The starting design is an 89-residue helical minibinder modelled against the bacterial small ribosomal subunit protein uS15. Its first two helices and the loop between them lie along a mostly helical, arginine-rich face of the target.

Target: MELDPVVTDSRKQQTIKEFQTKEGDSGSVEVQVALLTGRINQITEHLRTHPKDKHSQHGLLRLVGQRRRLLRYLGQEDVGRYRSLITRLGLRR

Starting binder: MDPQAELILALAPLSPFELPHDSAMDAFLERGFEGPAIMRSLARRLHRSIERQYRRVARSPDRDDPETEALLRTMRRFLRAADDFLASQ

In silico complex, binder last:
């Protein structure tokens, strides 16, 4: 099944609405981490069936690093927001 | 199975607190790797750091908690993937 741009944009908007701290807040750390997590999950699924795709491997590594940096920033800024976010995203179990 | 893909897939579920707090490491991950020598260096550095952290967590008073056991499993998977990757080089 192919995903077209409209479907991809809808998922992005759904993630923004779920994680925004107020309406129109597409730039918060929580939104950015949630969007990165969605992209990480997409590339992870792709690599399960295309494990030798070096381009996707490079992209996954970069996205993991970006998410880690934002999460470190959030944990230093506000531990409560950090803990809530990682629980909502299932990142710490 | 591609050993490098396994290593990268094993790295993704580790939380920021389990990975090294080295700012050079953070910048390296964000830029991506540029060759096999860099990927080997990354794997060795992460293996040392995660192995040390694994031993610390495995000796903690809460080592038998379900969440702690899940973390230990994730660390073991990473350590195995890093060993396999380095052996394939």
């Amino acid at each position: 099944m192919e995903l077209d741009p409209v479907v991809t944009d809808s998922r992005k908007q759904q993630t923004i609405k779920e994680f925004q701290t107020k309406e129109g807040d597409s730039g918060s750390v929580e939104v950015q981490v949630a969007l990165l997590t969605g992209r990480i999950n997409q590339i992870t699924e792709h690599l399960r069936t295309h494990p030798k795709d070096k381009h996707s491997q490079h992209g996954l590594l970069r996205l993991v690093g970006q998410r880690r940096r934002l999460l470190r920033y959030l944990g230093q800024e506000d531990v409560g927001r950090y803990r809530s976010l990682i629980t909502r995203l299932g990142l710490r179990r | 199975m591609d050993p490098q893909a396994e290593l990268i897939l094993a790295l993704a579920p580790l939380s920021p607190f389990e990975l090294p707090h080295d700012s050079a490491m953070d910048a390296f991950l964000e830029r991506g790797f540029e060759g096999p020598a860099i990927m080997r260096s990354l794997a060795r550095r992460l293996h040392r750091s995660i192995e040390r952290q694994y031993r610390r967590v495995a000796r903690s008073p809460d080592r038998d908690d379900p969440e702690t056991e899940a973390l230990l499993r994730t660390m073991r998977r990473f350590l195995r993937a890093a060993d396999d990757f380095l052996a394939s080089q």

In helix 1, binder Ala5, Ile8 and Leu9 cover target Thr44, Leu47, Pro51, Gln57 and Leu60. In helix 2, binder Leu29 and Phe33 meet target Leu61, while binder Asp26 forms salt bridges with target Arg68 and Arg72. All structures here are predicted, and every effect comes from comparing computed interfaces, not from measurement. Mutations are always in the binder, and the parent sequence is the best design at that point.

Trial 1 makes p.Ile8Ser, p.Pro20Gln and p.Arg31Asp, which together weaken predicted affinity. Ser8 touches target Leu61 but gives up isoleucine's contacts with Gln57 and Leu60. Gln20 rests against target Arg72, without proline's backbone hydrogen bond to Arg68, and Asp31 makes no lasting contact. Lost nonpolar surface and a looser loop are both plausible costs.

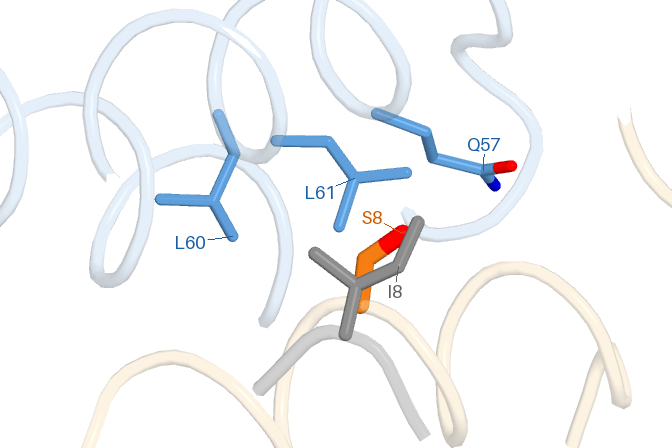
p.Ile8Ser near target Gln57, Leu60 and Leu61, with the old side chain gray, the new one orange and target residues blue. Throughout, dashed lines are the polar contacts of just the one model drawn; some don't hold up in repeat predictions, and the text doesn't count them.

For the binder carrying p.Ala5Pro and p.Pro20Phe in trial 2, predicted association is strongly disfavored relative to the parent sequence. The model finds no reliable placement, so there are no new contacts to read. Proline could distort helix 1 where Ala5 meets target Pro51 and Gln57, and Phe20 removes a restraint on the loop.

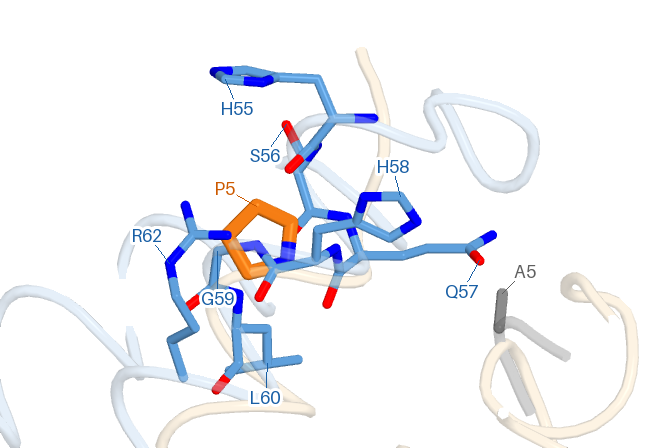
p.Ala5Pro superposed on the parent's pose, near target Gln57, His58 and Leu60.

My read on trial 3, with p.Glu18Asp, p.His21Phe and p.Leu29Val, is probably a large loss in predicted affinity. Again the docking is too uncertain to interpret. Asp18 shortens the acid that reached target Arg92, Phe21 replaces a marginal loop contact, and Val29 puts a poor helix former opposite target Leu61 and Gly65. I cannot separate their effects.

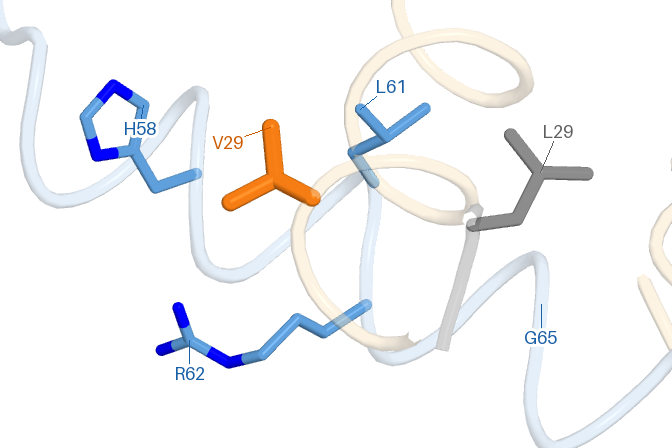
p.Leu29Val superposed on the parent's pose, near target Leu61, Arg62 and Gly65.

If the binder acquires p.Gln4Trp and p.Glu67Asp, as in trial 4, the complex is predicted to be less stable. Trp4 trades a hydrogen bond to target Gln57 for a glancing contact, and Asp67 scarcely reaches target Arg93. Binder Asp2 also loses target Pro51 and Lys54, suggesting that the start of helix 1 is unsettled.

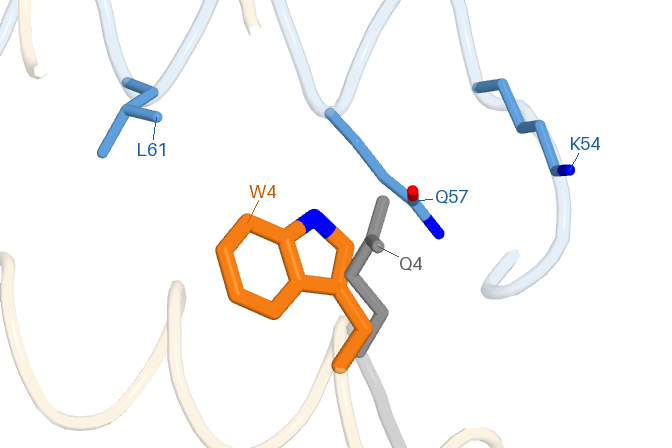
p.Gln4Trp with target Lys54, Gln57 and Leu61.

Trial 5 combines p.His21Phe, p.Ala24Asp and p.Leu29Ala, leaving predicted affinity about as it is. Phe21 now lies against target Gly65 and Arg68, Ala29 shifts from target Leu61 and Gly65 to Arg62, and Asp24 stays off the interface. Binder Asp26 swaps target Arg72 for Arg69, so this basic patch seems to offer alternative partners.

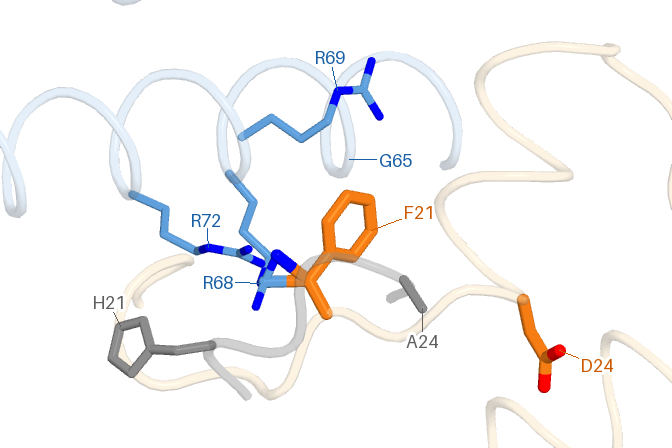
p.His21Phe and p.Ala24Asp, with the old binder superposed on the new pose, near target Gly65, Arg68, Arg69 and Arg72.

With p.Asp2Glu, p.Leu9Val and p.Leu19His in trial 6, predicted association is favored over the parent sequence, and all three are carried forward. Glu2 keeps target Pro51 and the Lys54 salt bridge but drops the Gln57 hydrogen bond. Val9 still covers target Thr44 and Leu47. His19 largely releases target Arg68, which instead meets binder Met25 and the backbone of binder Asp22. Binder Phe28 replaces Leu29 on target Leu61, and binder Glu30 loses its salt bridge to target Arg69. The gain may come from this repacking of helix 2.

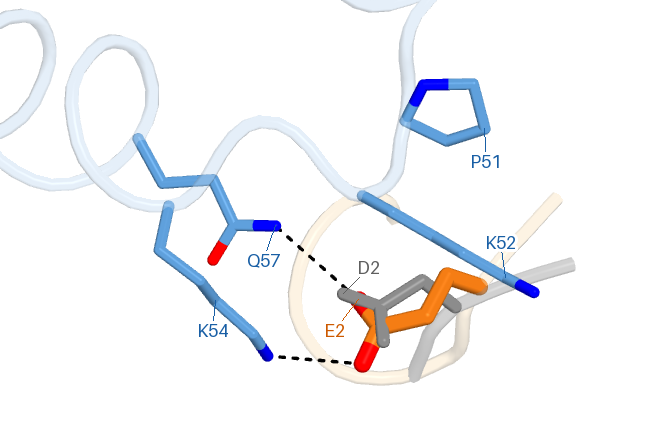
p.Asp2Glu with target Pro51, Lys52, Lys54 and Gln57.

In trial 7, p.Val9Trp and p.Phe17Trp probably mean a loss in predicted affinity. Trp9 keeps target Thr44 but exchanges Leu47 for Arg48, which binder Met1 no longer touches. In the loop, Trp17 moves from target Arg92 to Arg93. An indole may be too large for the site that leucine and valine both fit.

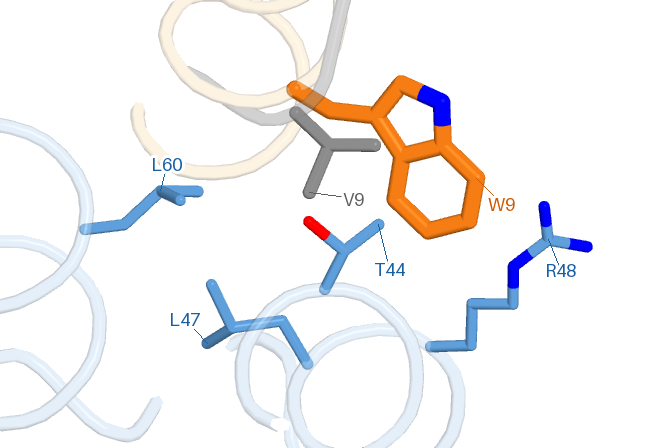
p.Val9Trp with target Thr44, Leu47, Arg48 and Leu60.

Given p.Glu2Gln, p.Ile8Ala and p.Phe33Thr in trial 8, the modelled complex is about as stable as before. Gln2 replaces the salt bridge to target Lys54 with a hydrogen bond to Gln57. Ala8 retains only target Leu61, and Thr33 only target His58. The contacts do not explain why so much trimming is tolerated.

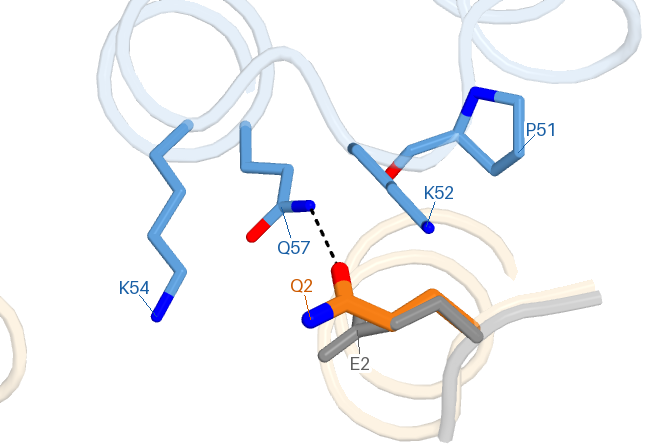
p.Glu2Gln with target Pro51, Lys52, Lys54 and Gln57.

Trial 9 introduces p.Ala5Tyr, p.Pro16Tyr and p.Asp62Trp, and predicted affinity weakens. Tyr16 keeps proline's contacts with target Leu71, Tyr82 and Leu91, adding a hydrogen bond to the Leu91 backbone, while Trp62 stays clear of the target. Tyr5 reaches target Leu47, but binder Val9 loses that residue and binder Ala12 loses its backbone hydrogen bond to target Arg67. I suspect the added bulk displaces helix 1.

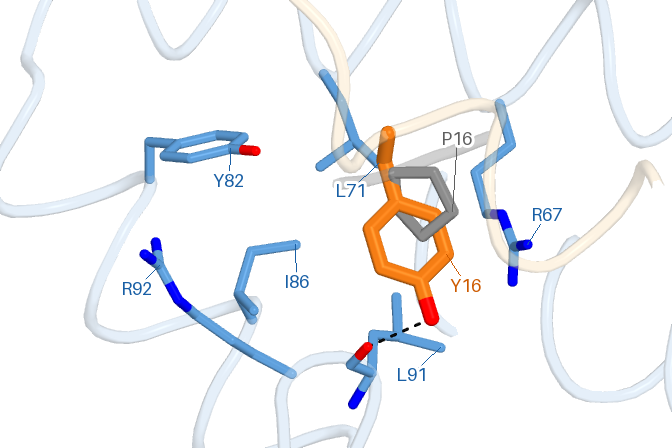
p.Pro16Tyr with target Leu71, Tyr82, Leu91 and their neighbors.

For trial 10's p.His21Tyr, p.Asp26Tyr and p.Phe33Gln, computed association is disfavored relative to the parent sequence. Tyr21 leaves target Arg72 and only grazes Arg68, and Gln33 keeps just target His58. Tyr26 offers a hydrogen bond and packing to target Arg72 in place of two salt bridges. Losing a charge between two arginines seems the likeliest cost.

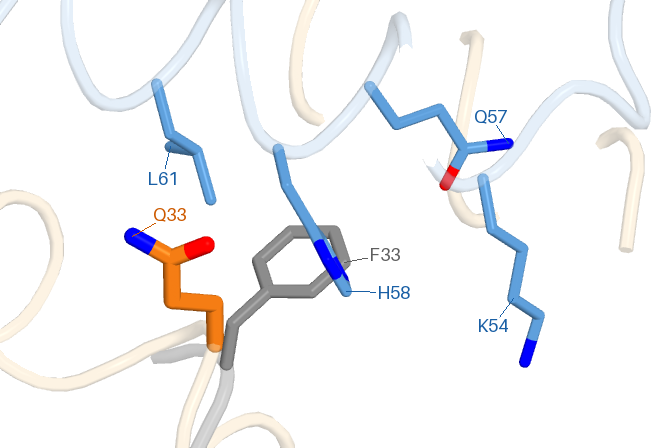
p.Phe33Gln with target Lys54, Gln57, His58 and Leu61.

I read p.Pro16Ala, p.Leu29Phe and p.Glu67Tyr in trial 11 as probably no real difference in predicted affinity. Ala16 loses target Leu71 but keeps its backbone bond to Tyr82. Phe29 spreads from target Val64 onto Leu61, Gly65 and Arg68, and Tyr67 leans on target Arg92. Losses elsewhere, including binder Val9's contact with target Leu47, may offset the new packing.

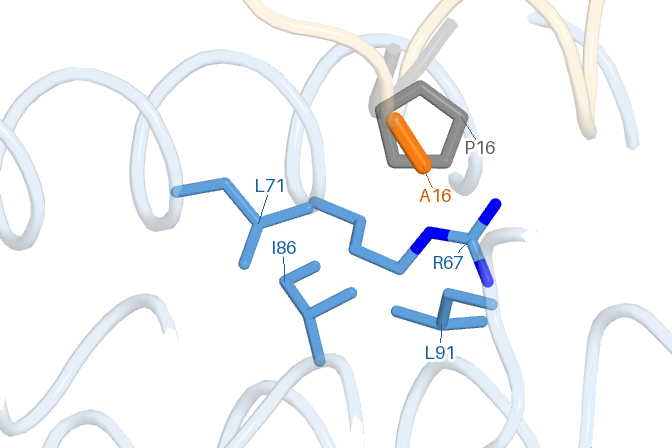
p.Pro16Ala with target Arg67, Leu71, Ile86 and Leu91.

Should the binder take on p.Glu18Thr and p.Asp64Gly, as in trial 12, the complex is expected to be as stable as before. Glu18 only brushed target Arg92, whereas Thr18 hydrogen bonds to target Arg68. That arginine loses the backbone of binder Asp22, so this looks like an even exchange. Position 64 stays off the interface.

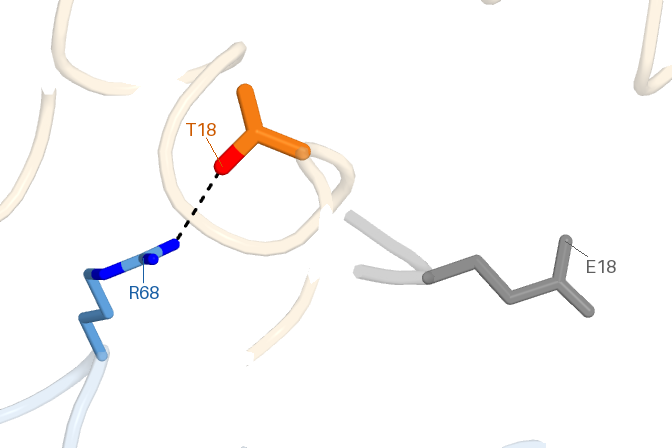
p.Glu18Thr, with the old binder superposed on the new pose, beside target Arg68.

Trial 13 pairs p.Glu2Asp with p.Glu18Thr and leaves predicted affinity essentially unchanged. Thr18 repeats its exchange at target Arg68, and Asp2 holds target Pro51 and Lys54 just as glutamate does. Since this reverses one mutation from trial 6, the longer acid is unlikely to explain that gain alone.

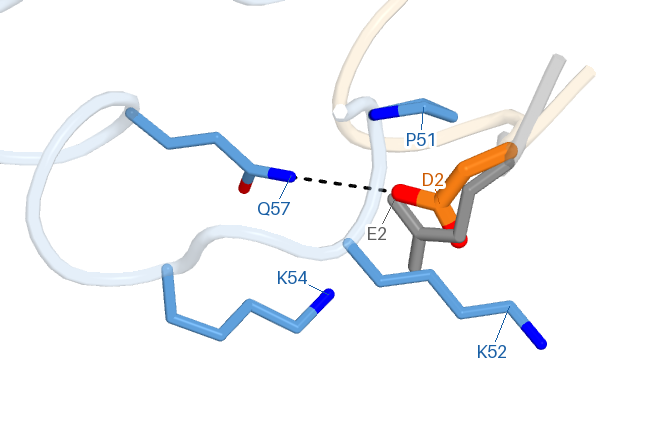
p.Glu2Asp with target Pro51, Lys52, Lys54 and Gln57.

With p.Met1Gln, p.Phe17Trp and p.Asp26Leu in trial 14, modelled association is less favorable than for the parent sequence. Gln1 lets go of target Arg48, while Trp17 spreads across target Leu91, Arg92 and Arg93. Leu26 still touches target Arg68 and Arg72 but cannot pair with their charges. This echoes trial 10, although Trp17 also recurs from a weaker design.

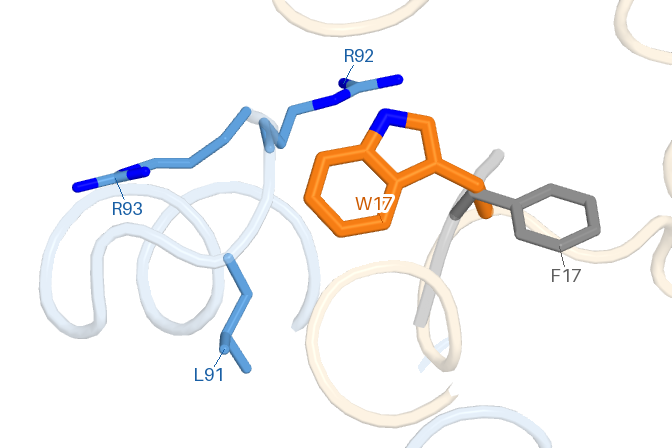
p.Phe17Trp with target Leu91, Arg92 and Arg93.

In trial 15, p.Gln4Arg, p.Pro16Asn and p.His21Phe probably make little difference to predicted affinity. Arg4 preserves the hydrogen bond to target Gln57 but puts positive charge beside target Lys54, whose salt bridge to binder Glu2 disappears. Asn16 only skims the patch proline occupied, and Phe21 leaves the interface. The contacts would suggest a loss, so they do not account for this result.

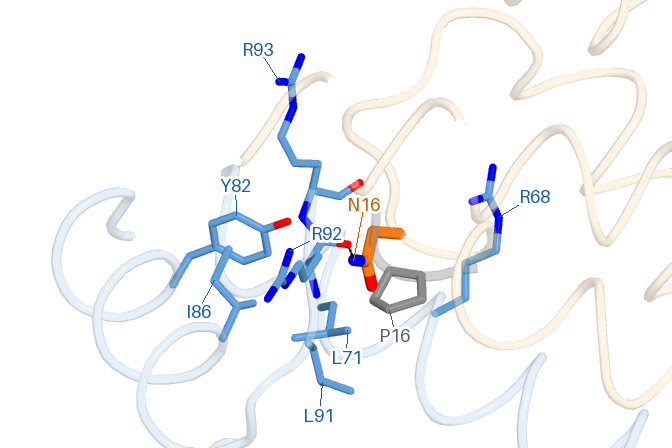
p.Pro16Asn with target Leu71, Tyr82, Leu91 and nearby arginines.

Once the binder acquires p.Phe33Thr and p.Met75Leu in trial 16, the complex is predicted to be more stable, and both are kept. Thr33 gives up target Gln57 and Leu61 while retaining His58, and binder Phe17 gains a backbone hydrogen bond to target Tyr82. Position 75, in helix 4, makes no lasting target contact before or after. Thr33 also appeared in a neutral trial, so Leu75 may help through the binder's fold, but no variant isolates it.

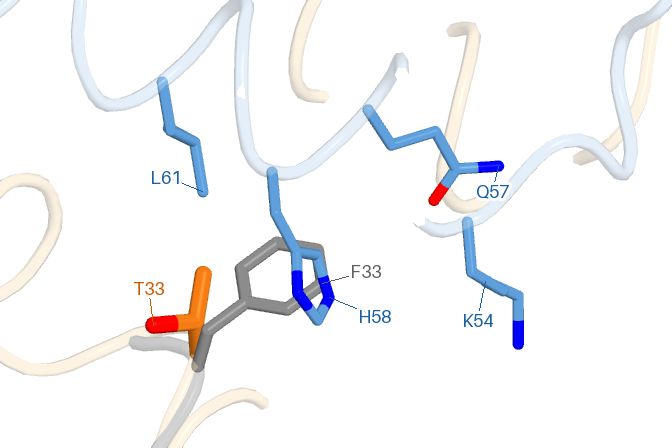
p.Phe33Thr with target Lys54, Gln57, His58 and Leu61.

This design is the overall best, with a confidently modelled interface and predicted binding far better than at the start. It carries p.Asp2Glu, p.Leu9Val, p.Leu19His, p.Phe33Thr and p.Met75Leu.

Final binder: MEPQAELIVALAPLSPFEHPHDSAMDAFLERGTEGPAIMRSLARRLHRSIERQYRRVARSPDRDDPETEALLRTLRRFLRAADDFLASQ

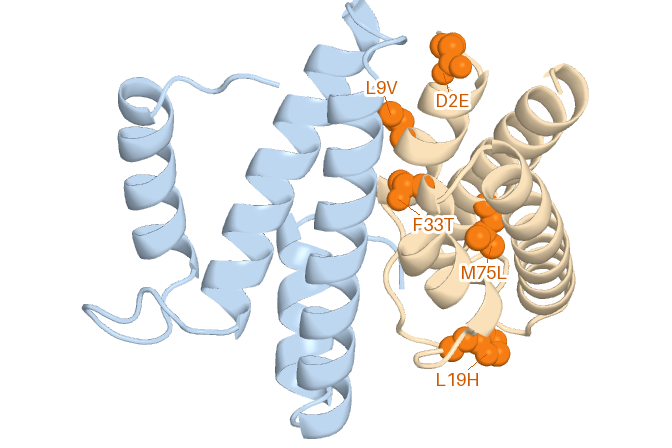
The final complex, with the target pale blue, the binder pale orange and side chains that differ from the start as orange spheres.

For this target, the predictions favor compact nonpolar side chains along helix 1: Ala5 against target Pro51, Ile8 against target Leu60 and Leu61, and valine or leucine at position 9 against target Thr44 and Leu47. Position 4 appears to want a hydrogen bond to target Gln57. In helix 2, they favor an acid at position 26 for target Arg68 and Arg72, with binder Met25, Phe28 and Leu29 covering target Arg68, Leu61 and Val64. The loop at positions 15 to 18 and helix 4 complete the interface around target Tyr82, Arg92 and Arg93, where binder Glu18, Asp62 and Glu67 supply complementary charge.

Positions 2, 18 and 21 seem tolerant, and a small polar residue suffices at 33. The predictions argue against proline in helix 1, large aromatics at 4, 5, 9 or, beyond phenylalanine, 17, replacing Pro20, and removing the charge at 26. Each of those was tried alongside other mutations, so these cautions remain inferences.